Designing a Minibinder for a DUF6922 Domain-Containing Protein

The target is a DUF6922 domain-containing protein from the Parcubacteria group, and the binder is a helical protein of 82 residues.

Target sequence: MKNLPDDFPRSLKKYFWDTDFSKLNKNSHSQFIIGRILEYGDERAIKWLFKSFKRSEIGETIEKRRNMSPLSAHYWGLILSIPRDKILCLQQQSQNKLQKTWPH

Starting design: NRNEKEVREFIKYIIDVAKARPDITKDENLSPKEKEIFKVIKKALKEGKSEEEIIEILKKALSEMTEDELISFAAQLIRLAR

Computed backbone of the complex, before any changes:
């Protein structure tokens, strides 16, 4: 049975506007799901995330995700004790889509 | 775990959010503890406290929060930064 388990709440559908929510799989789409909820999730979605995934999975997503806001990356890095130099979206030389929204 | 430099940088971001949103203490999605953090910042700014003084106040306040409370606060900071 490949249906989403009951522990993948339908209330999360609003965070996945650009995909077929019924085809999301917590295990095979983990980094996509984690990254979207870390960036856009409300308090309930975030609590579900930290209950449902290993800290290592969440940490890896933070390290590799390029399209995370500077505030999100700093705060989640602090909470999960991830060194700043391991978080790709905080590397100043990336010249990414932050476009000077990051001071200096 | 967390190093002092990273904690200070994070606290500076919280202060920046408070400065950017004058009505933040009225936000209905913030918990009472989260509102208190912003109330403390706004009071300190109104009193003319230096950024360094505010950082030290917030370090103490954040150290008293549980991990679950800090995670919830993160979700709010991200929402407010939008």
């Amino acid at each position: 049975m490949k249906n989403l388990p009951d522990d993948f709440p339908r209330s999360l559908k609003k965070y996945f506007w650009d995909t077929d929510f019924s085809k999301l799989n917590k295990n095979s789409h983990s980094q996509f799901i984690i990254g979207r909820i870390l960036e856009y999730g409300d308090e309930r979605a975030i609590k579900w995330l930290f209950k449902s995934f290993k800290r290592s999975e969440i940490g890896e997503t933070i390290e590799k995700r390029r399209n995370m806001s500077p505030l999100s990356a700093h705060y989640w890095g602090l909470i999960l004790s991830i060194p700043r130099d391991k978080i790709l979206c905080l590397q100043q030389q990336s010249q990414n889509k932050l476009q000077k929204t990051w001071p200096h | 775990n967390r190093n002092e430099k990273e904690v200070r940088e994070f606290i500076k971001y919280i202060i920046d959010v408070a400065k950017a949103r004058p009505d933040i203490t009225k936000d209905e999605n913030l918990s009472p503890k989260e509102k208190e953090i912003f109330k403390v910042i706004k009071k300190a700014l109104k009193e003319g406290k230096s950024e360094e003084e505010i950082i030290e106040i917030l370090k103490k306040a954040l150290s008293e929060m549980t991990e679950d409370e800090l995670i919830s606060f993160a979700a709010q900071l991200i929402r407010l930064a939008r």

Every structure and outcome here reflects a computer model's picture of the interface, not an experiment.

The starting design meets the target mainly through helix 4. Binder Leu70, Ile71, Ala74, Ala75, Ile78 and Ala81 cover a largely nonpolar surface formed by target Ile46, Phe50, Leu71, Ser72, Trp76 and Ile79. Binder Glu67 forms a salt bridge with target Arg55, binder Ser72 hydrogen-bonds to target Glu43, and the binder's terminal Arg82 reaches the backbone of target Glu39. On binder helix 1, Phe10 rests against target Tyr75 and Leu78, while Glu6 and Glu9 engage target Arg84.

All replacements are in the binder. Each variant is built on the current lead, initially the starting design.

1. Problem: What happens with histidine in place of Ser72 and tyrosine in place of Ala74, both on helix 4? Solution: The pair is expected to hurt badly. Binder Ser72 bonds to target Glu43 and Ala74 lies against target Trp76, but the variant has no reliable placement on the target. The larger rings may crowd a close fit, though neither can be blamed alone.

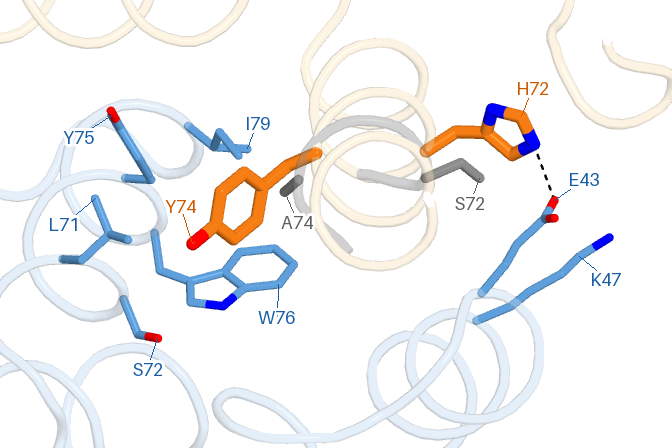
Tyrosine in place of Ala74 and histidine in place of Ser72 near target Glu43 and Trp76, with old side chains gray, new ones orange and target residues blue. In every panel, a dashed line is a polar contact in that particular model; only those that persist from model to model count as bonds in the text.

2. Problem: What does methionine in place of Arg2, in the N-terminal loop, do? Solution: It is expected to help greatly, and this variant becomes the current lead. Arginine only grazes target Leu78, Ile79 and Ser81, whereas methionine settles against the first two. Binder Tyr13 also gains contact with target Leu78. A flexible, uncharged chain probably suits this hydrophobic patch better.

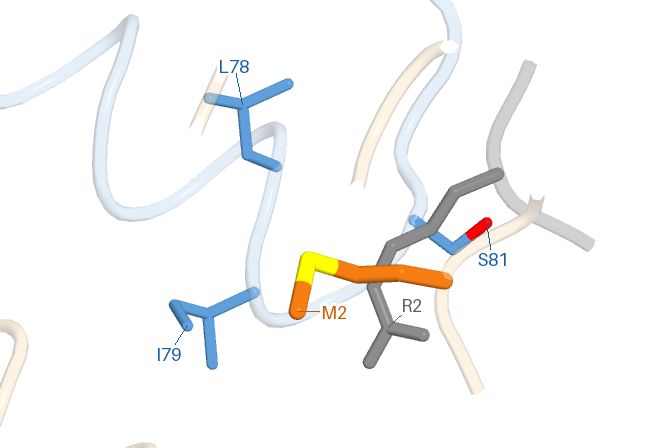
Methionine in place of Arg2, beside target Leu78, Ile79 and Ser81.

3. Problem: How does tryptophan in place of Met2 fare? Solution: This replacement is expected to hurt severely. Tryptophan still touches target Leu78 and Ile79 and adds a hydrogen bond to the former's backbone. However, binder Glu6 loses target Ser81, and binder Leu77 loses target Tyr75. Accommodating the bulky ring seems to cost contacts elsewhere.

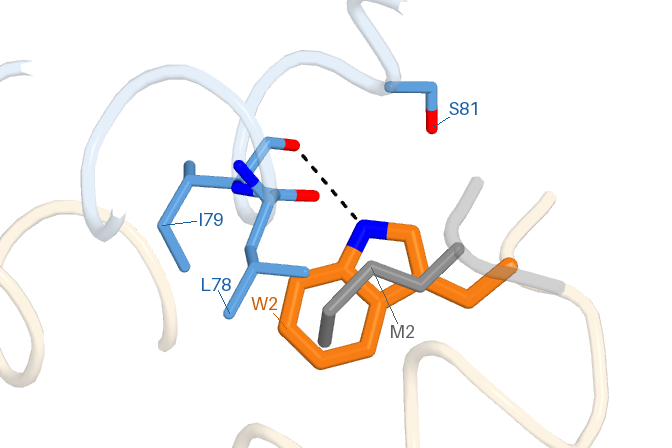
Tryptophan in place of Met2, beside target Leu78, Ile79 and Ser81.

4. Problem: What follows from threonine in place of Phe10 on helix 1, with alanine in place of Glu67 and methionine in place of Ile71 on helix 4? Solution: Together they are expected to hurt badly. The original residues contact target Tyr75, Leu78 and Ile79, pair with target Arg55, and cover target Phe50 and Trp76, respectively. No dependable arrangement is predicted afterward, perhaps because several supports change at once.

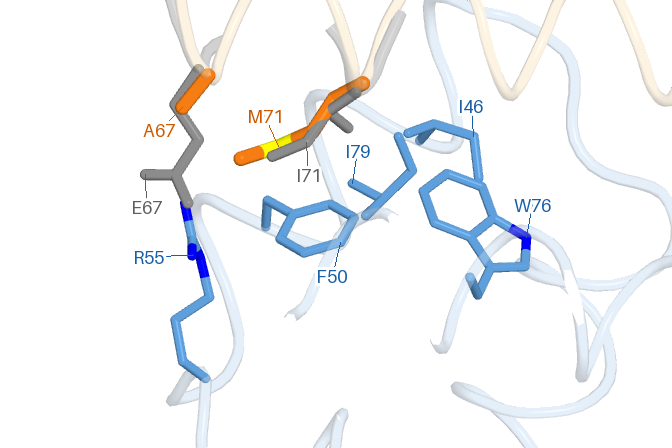
Methionine in place of Ile71 and alanine in place of Glu67, near target Phe50, Arg55 and Trp76.

5. Problem: What if tryptophan in place of Met2 accompanies phenylalanine in place of Leu77 on helix 4? Solution: The combination is expected to hurt greatly. Tryptophan leaves target Ile79 and bonds to the backbone of target Gly77 and Ile82. Phenylalanine lacks leucine's contact with target Tyr75, and binder Glu6 loses target Leu78 and Ser81. The new bonds apparently cannot make up for the shifted fit.

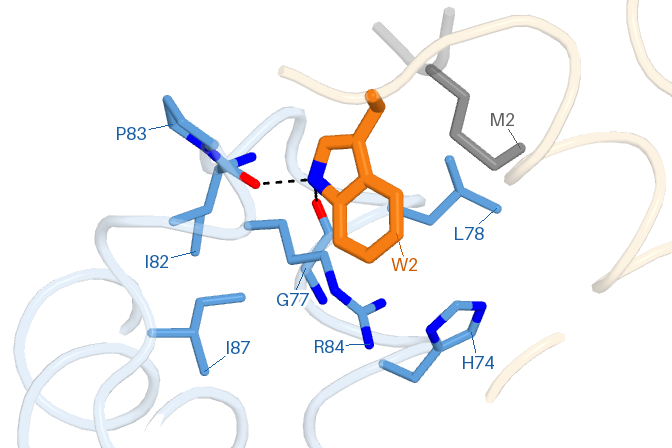
Tryptophan in place of Met2 near target Gly77, Leu78 and Ile82, with the old binder overlaid on the new pose.

6. Problem: What comes of valine in place of Asn1 and asparagine in place of Arg82 at the chain ends, plus aspartate in place of Ser72? Solution: These are expected to hurt substantially. Valine's backbone bonds to target Ser81, but asparagine loses arginine's hydrogen bond and salt bridge to target Glu39. Aspartate loses target Glu43, plausibly through charge repulsion. Binder Glu9 and Phe10 also lose packing, so the damage has several possible sources.

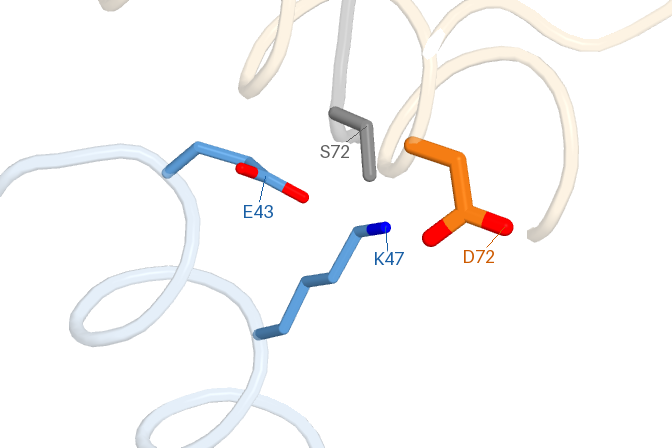
Aspartate in place of Ser72, near target Glu43 and Lys47.

7. Problem: How do methionine in place of Phe10 and phenylalanine in place of Leu70, on helices 1 and 4, affect the design? Solution: They are expected to hurt. The new phenylalanine meets target Ile79 more fully than leucine does. Methionine keeps target Tyr75 and Ile79 but drops Leu78, and binder Ala75 loses target Trp76. Shape seems to matter here even when everything stays hydrophobic.

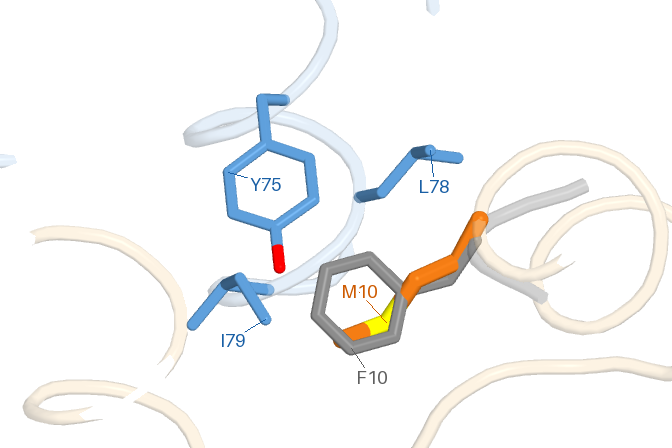
Methionine in place of Phe10, beside target Tyr75, Leu78 and Ile79.

8. Problem: What is the effect of leucine in place of Ile57 on helix 3? Solution: It is expected to make little difference, and the current lead stays. Neither side chain has a lasting contact with the target. Elsewhere, binder Leu70, Gln76 and Arg82 gain contacts while Ala75 loses contact with target Trp76, with no evident net benefit.

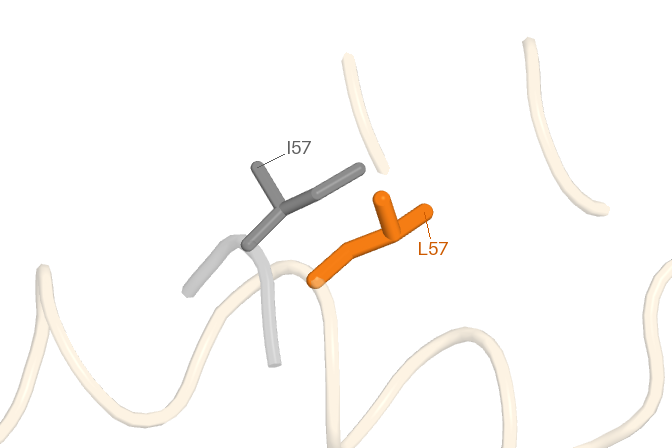
Leucine in place of Ile57, with no target residue near enough to show.

9. Problem: What happens on helix 4 with arginine in place of Ser72 and aspartate in place of Ala75? Solution: This is expected to hurt badly. In the current lead, serine bonds to target Glu43 and alanine fits against target Ile46 and Trp76. The variant cannot be positioned with confidence. Burying a carboxylate against those nonpolar residues is a plausible cause, although arginine may contribute.

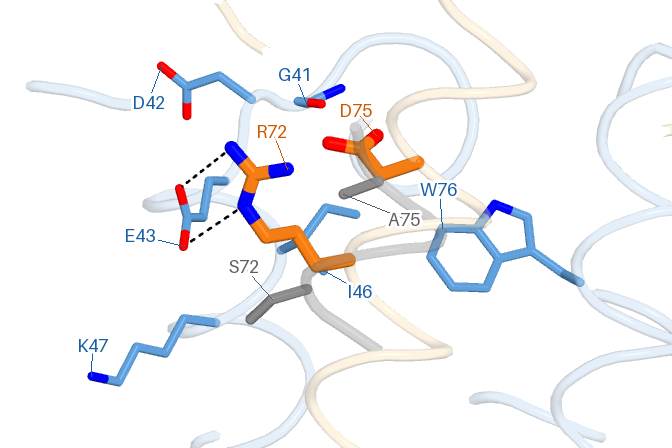
Aspartate in place of Ala75 and arginine in place of Ser72, near target Glu43, Ile46 and Trp76.

10. Problem: What about glycine in place of Glu6 on helix 1, with glutamate in place of Ala75? Solution: The two are expected to hurt severely, and no convincing complex emerges. Glycine removes a side chain that meets target Leu78 and Ser81, and it tends to loosen helices. Glutamate puts a charge where alanine faces target Ile46 and Trp76. Either could be responsible.

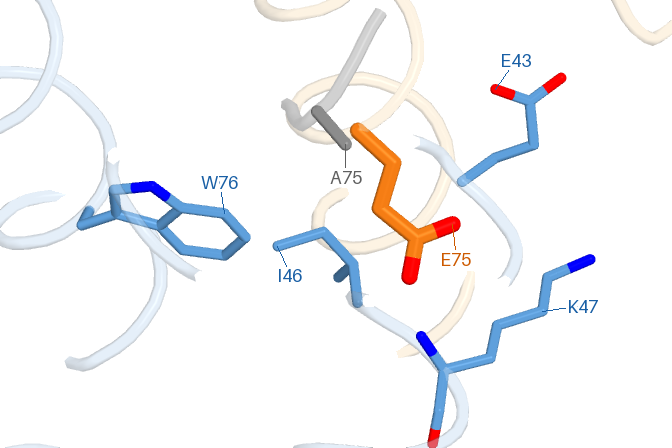
Glutamate in place of Ala75, near target Glu43, Ile46 and Trp76.

11. Problem: How does the design respond to methionine in place of Leu77 and asparagine in place of Arg82? Solution: The pair is expected to hurt greatly. Leucine rests on target Tyr75 and arginine holds target Glu39, while neither successor keeps a stable contact. Binder Phe10 also loses target Leu78. This suggests that the binder's C-terminal end helps secure the interface.

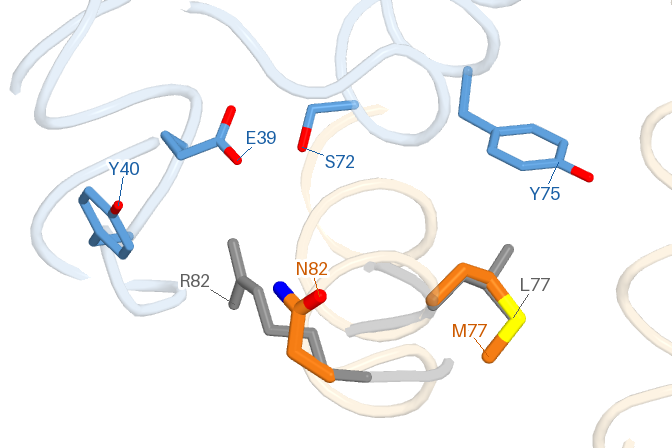
Asparagine in place of Arg82 and methionine in place of Leu77, near target Glu39, Tyr40 and Tyr75.

12. Problem: What does aspartate in place of Glu6 do? Solution: It is expected to hurt. Aspartate keeps the charge and the contact with target Leu78, but loses the packing and hydrogen bond to target Ser81. Being one carbon shorter, it probably lacks the reach. A new contact between binder Arg82 and target Tyr40 does not compensate.

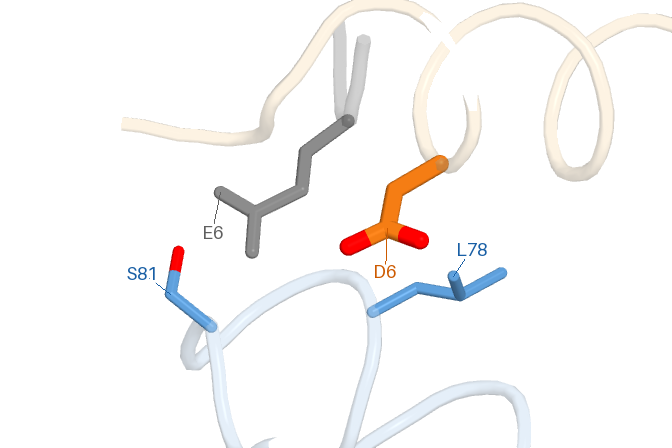
Aspartate in place of Glu6, beside target Leu78 and Ser81.

13. Problem: How does lysine in place of Glu9 on helix 1 fare? Solution: Reversing this charge is expected to hurt. Both side chains lie against target Leu78, but lysine brings a positive charge close to target Arg84. With packing preserved, repulsion is the likely explanation.

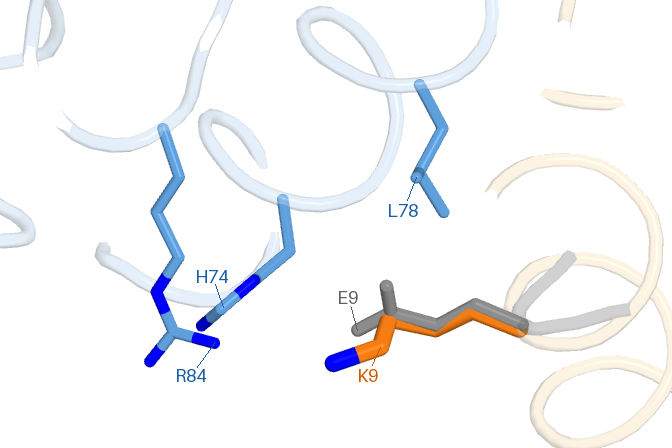
Lysine in place of Glu9, near target His74, Leu78 and Arg84.

14. Problem: What follows from leucine in place of Tyr13 on helix 1 and valine in place of Leu62 on helix 3? Solution: They are expected to help, and both join Met2 in the current lead. Leucine stays against target His74 and Tyr75, giving up tyrosine's hydrogen bond to that histidine and its contact with target Leu78. Binder position 62 has no lasting target contact either way. Binder Leu70 gains target Ile79, while binder Ala75 loses target Trp76. These contacts do not clearly explain the gain.

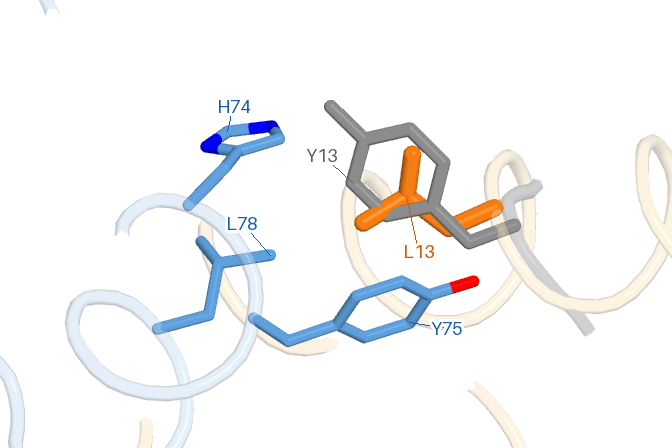
Leucine in place of Tyr13, beside target His74, Tyr75 and Leu78.

15. Problem: What results from phenylalanine in place of Glu6, aspartate in place of Glu67 and arginine in place of Ser72? Solution: The set is expected to hurt badly. Aspartate keeps the salt bridge to target Arg55, and arginine forms one with target Glu43. Phenylalanine abandons target Ser81 and covers target Leu78 and Ile79, both of which binder Met2 loses. Binder Asn1 also loses its bond to target Ser81. Disruption at this edge may outweigh the new charge pair.

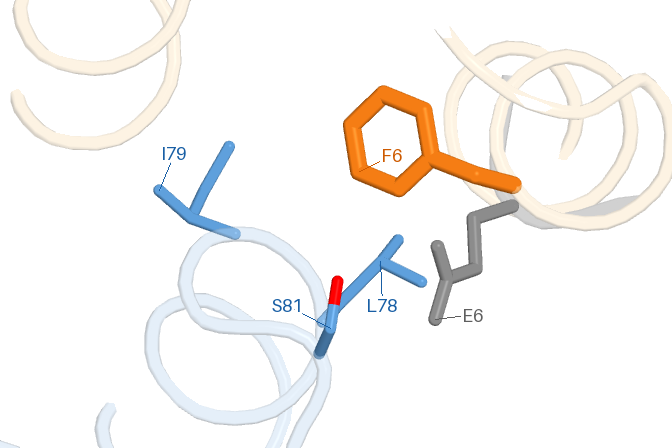
Phenylalanine in place of Glu6, beside target Leu78, Ile79 and Ser81.

16. Problem: What happens with leucine in place of Ala81, at the end of helix 4? Solution: This is expected to hurt. Alanine only brushes target Leu71, whereas leucine lies against target Leu71 and Tyr75. Far away, binder Met2 loses target Ile79. The added bulk may shift the binder, but the local contacts do not explain the decline.

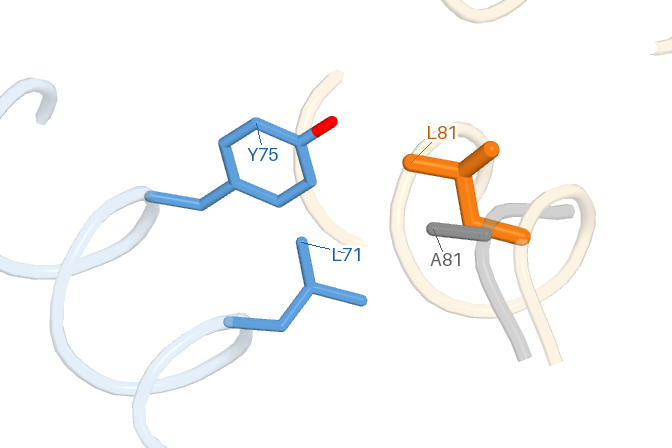
Leucine in place of Ala81, beside target Leu71 and Tyr75.

17. Problem: How do valine in place of Ala75, valine in place of Leu77 and alanine in place of Arg82 combine? Solution: They are expected to hurt. Binder Val75 meets target Glu43, Ile46 and Trp76 more fully, Val77 keeps target Tyr75, and target Lys47 gains polar partners. However, alanine loses arginine's bond to target Glu39, and binder Met2 loses target Ile79. Those losses may outweigh the added contacts.

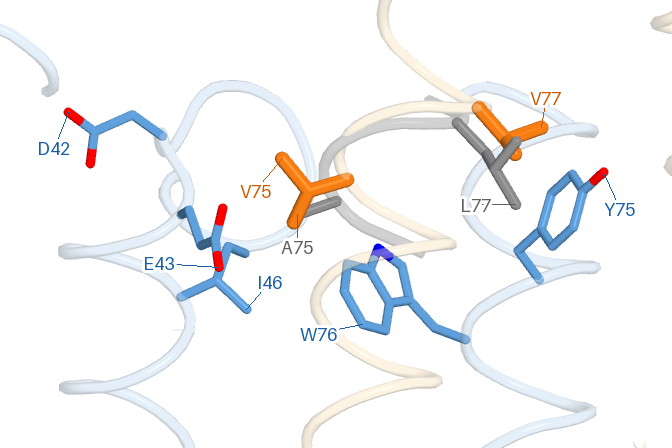
Valines in place of Ala75 and Leu77, near target Glu43, Ile46, Tyr75 and Trp76.

18. Problem: What comes of isoleucine in place of Phe10, with glutamine in place of Phe73 and methionine in place of Ile78 on helix 4? Solution: The trio is expected to help, and the variant becomes the current lead. Methionine adds target Leu71 to the existing contacts with target Ser72, Tyr75 and Trp76. Binder Ile10 keeps target Tyr75 and Leu78 but not Ile79, and glutamine just grazes target Tyr75 from a previously unengaged position. Binder Leu13, Asp68 and Leu70 gain contacts with target Leu71, Lys47 and Tyr75, respectively, while binder Asn1 and Met2 lose theirs. A better fit around target Tyr75 is plausible, but no single replacement can take the credit.

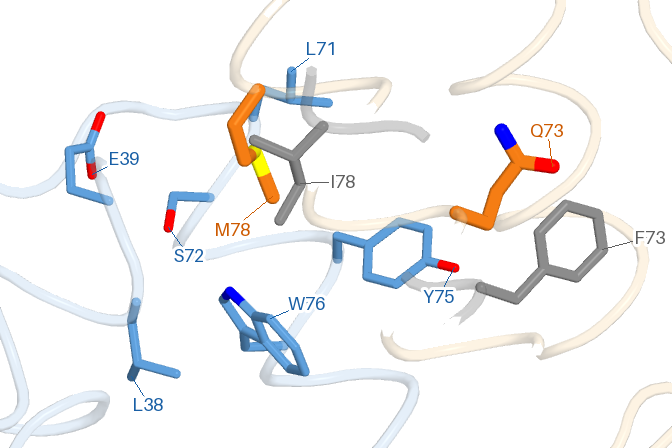
Methionine in place of Ile78 and glutamine in place of Phe73, near target Leu71, Ser72, Tyr75 and Trp76.

Variant 18 is the best design overall, carrying Met2, Ile10, Leu13, Val62, Gln73 and Met78. It is predicted to be far better than the start, with a confidently modelled interface.

Final design: NMNEKEVREIIKLIIDVAKARPDITKDENLSPKEKEIFKVIKKALKEGKSEEEIIEILKKAVSEMTEDELISQAAQLMRLAR

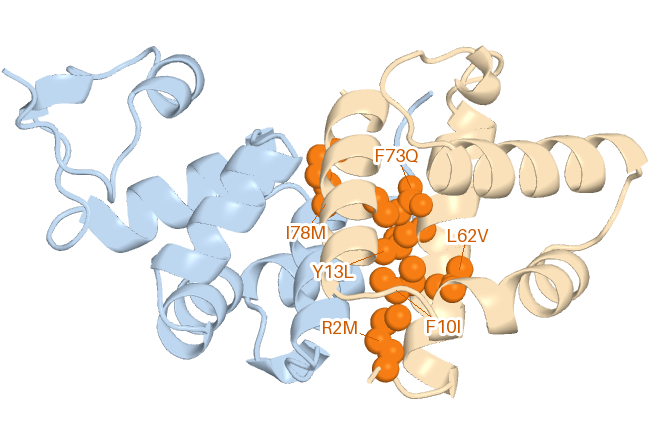
The final complex, with the target pale blue, the binder pale orange and side chains that differ from the start as orange spheres.

For this target, the predictions favor medium-sized hydrophobic side chains at binder positions 10, 13, 70, 77 and 78, covering target Leu71, Tyr75, Trp76, Leu78 and Ile79. Binder Ile71 covers target Ile46, with small residues beside it at positions 72, 74 and 75. Methionine is preferred to arginine or tryptophan at binder position 2, although its packing is absent from the final model.

Around that core, the predictions favor binder Glu6 reaching target Ser81 and glutamate over lysine at binder position 9, near target Arg84. The best design also pairs binder Glu67 and Asp68 with target Arg55 and Lys47, and keeps binder Arg82 against target Glu39 and Tyr40.

Single replacements argue against tryptophan at binder position 2, aspartate at 6, lysine at 9 and leucine at 81. Combined replacements suggest, less directly, avoiding acidic residues at 75, bulky or charged residues at 72, and the loss of Arg82. Extra contact alone does not ensure a better prediction, so each replacement needs judging across the whole interface.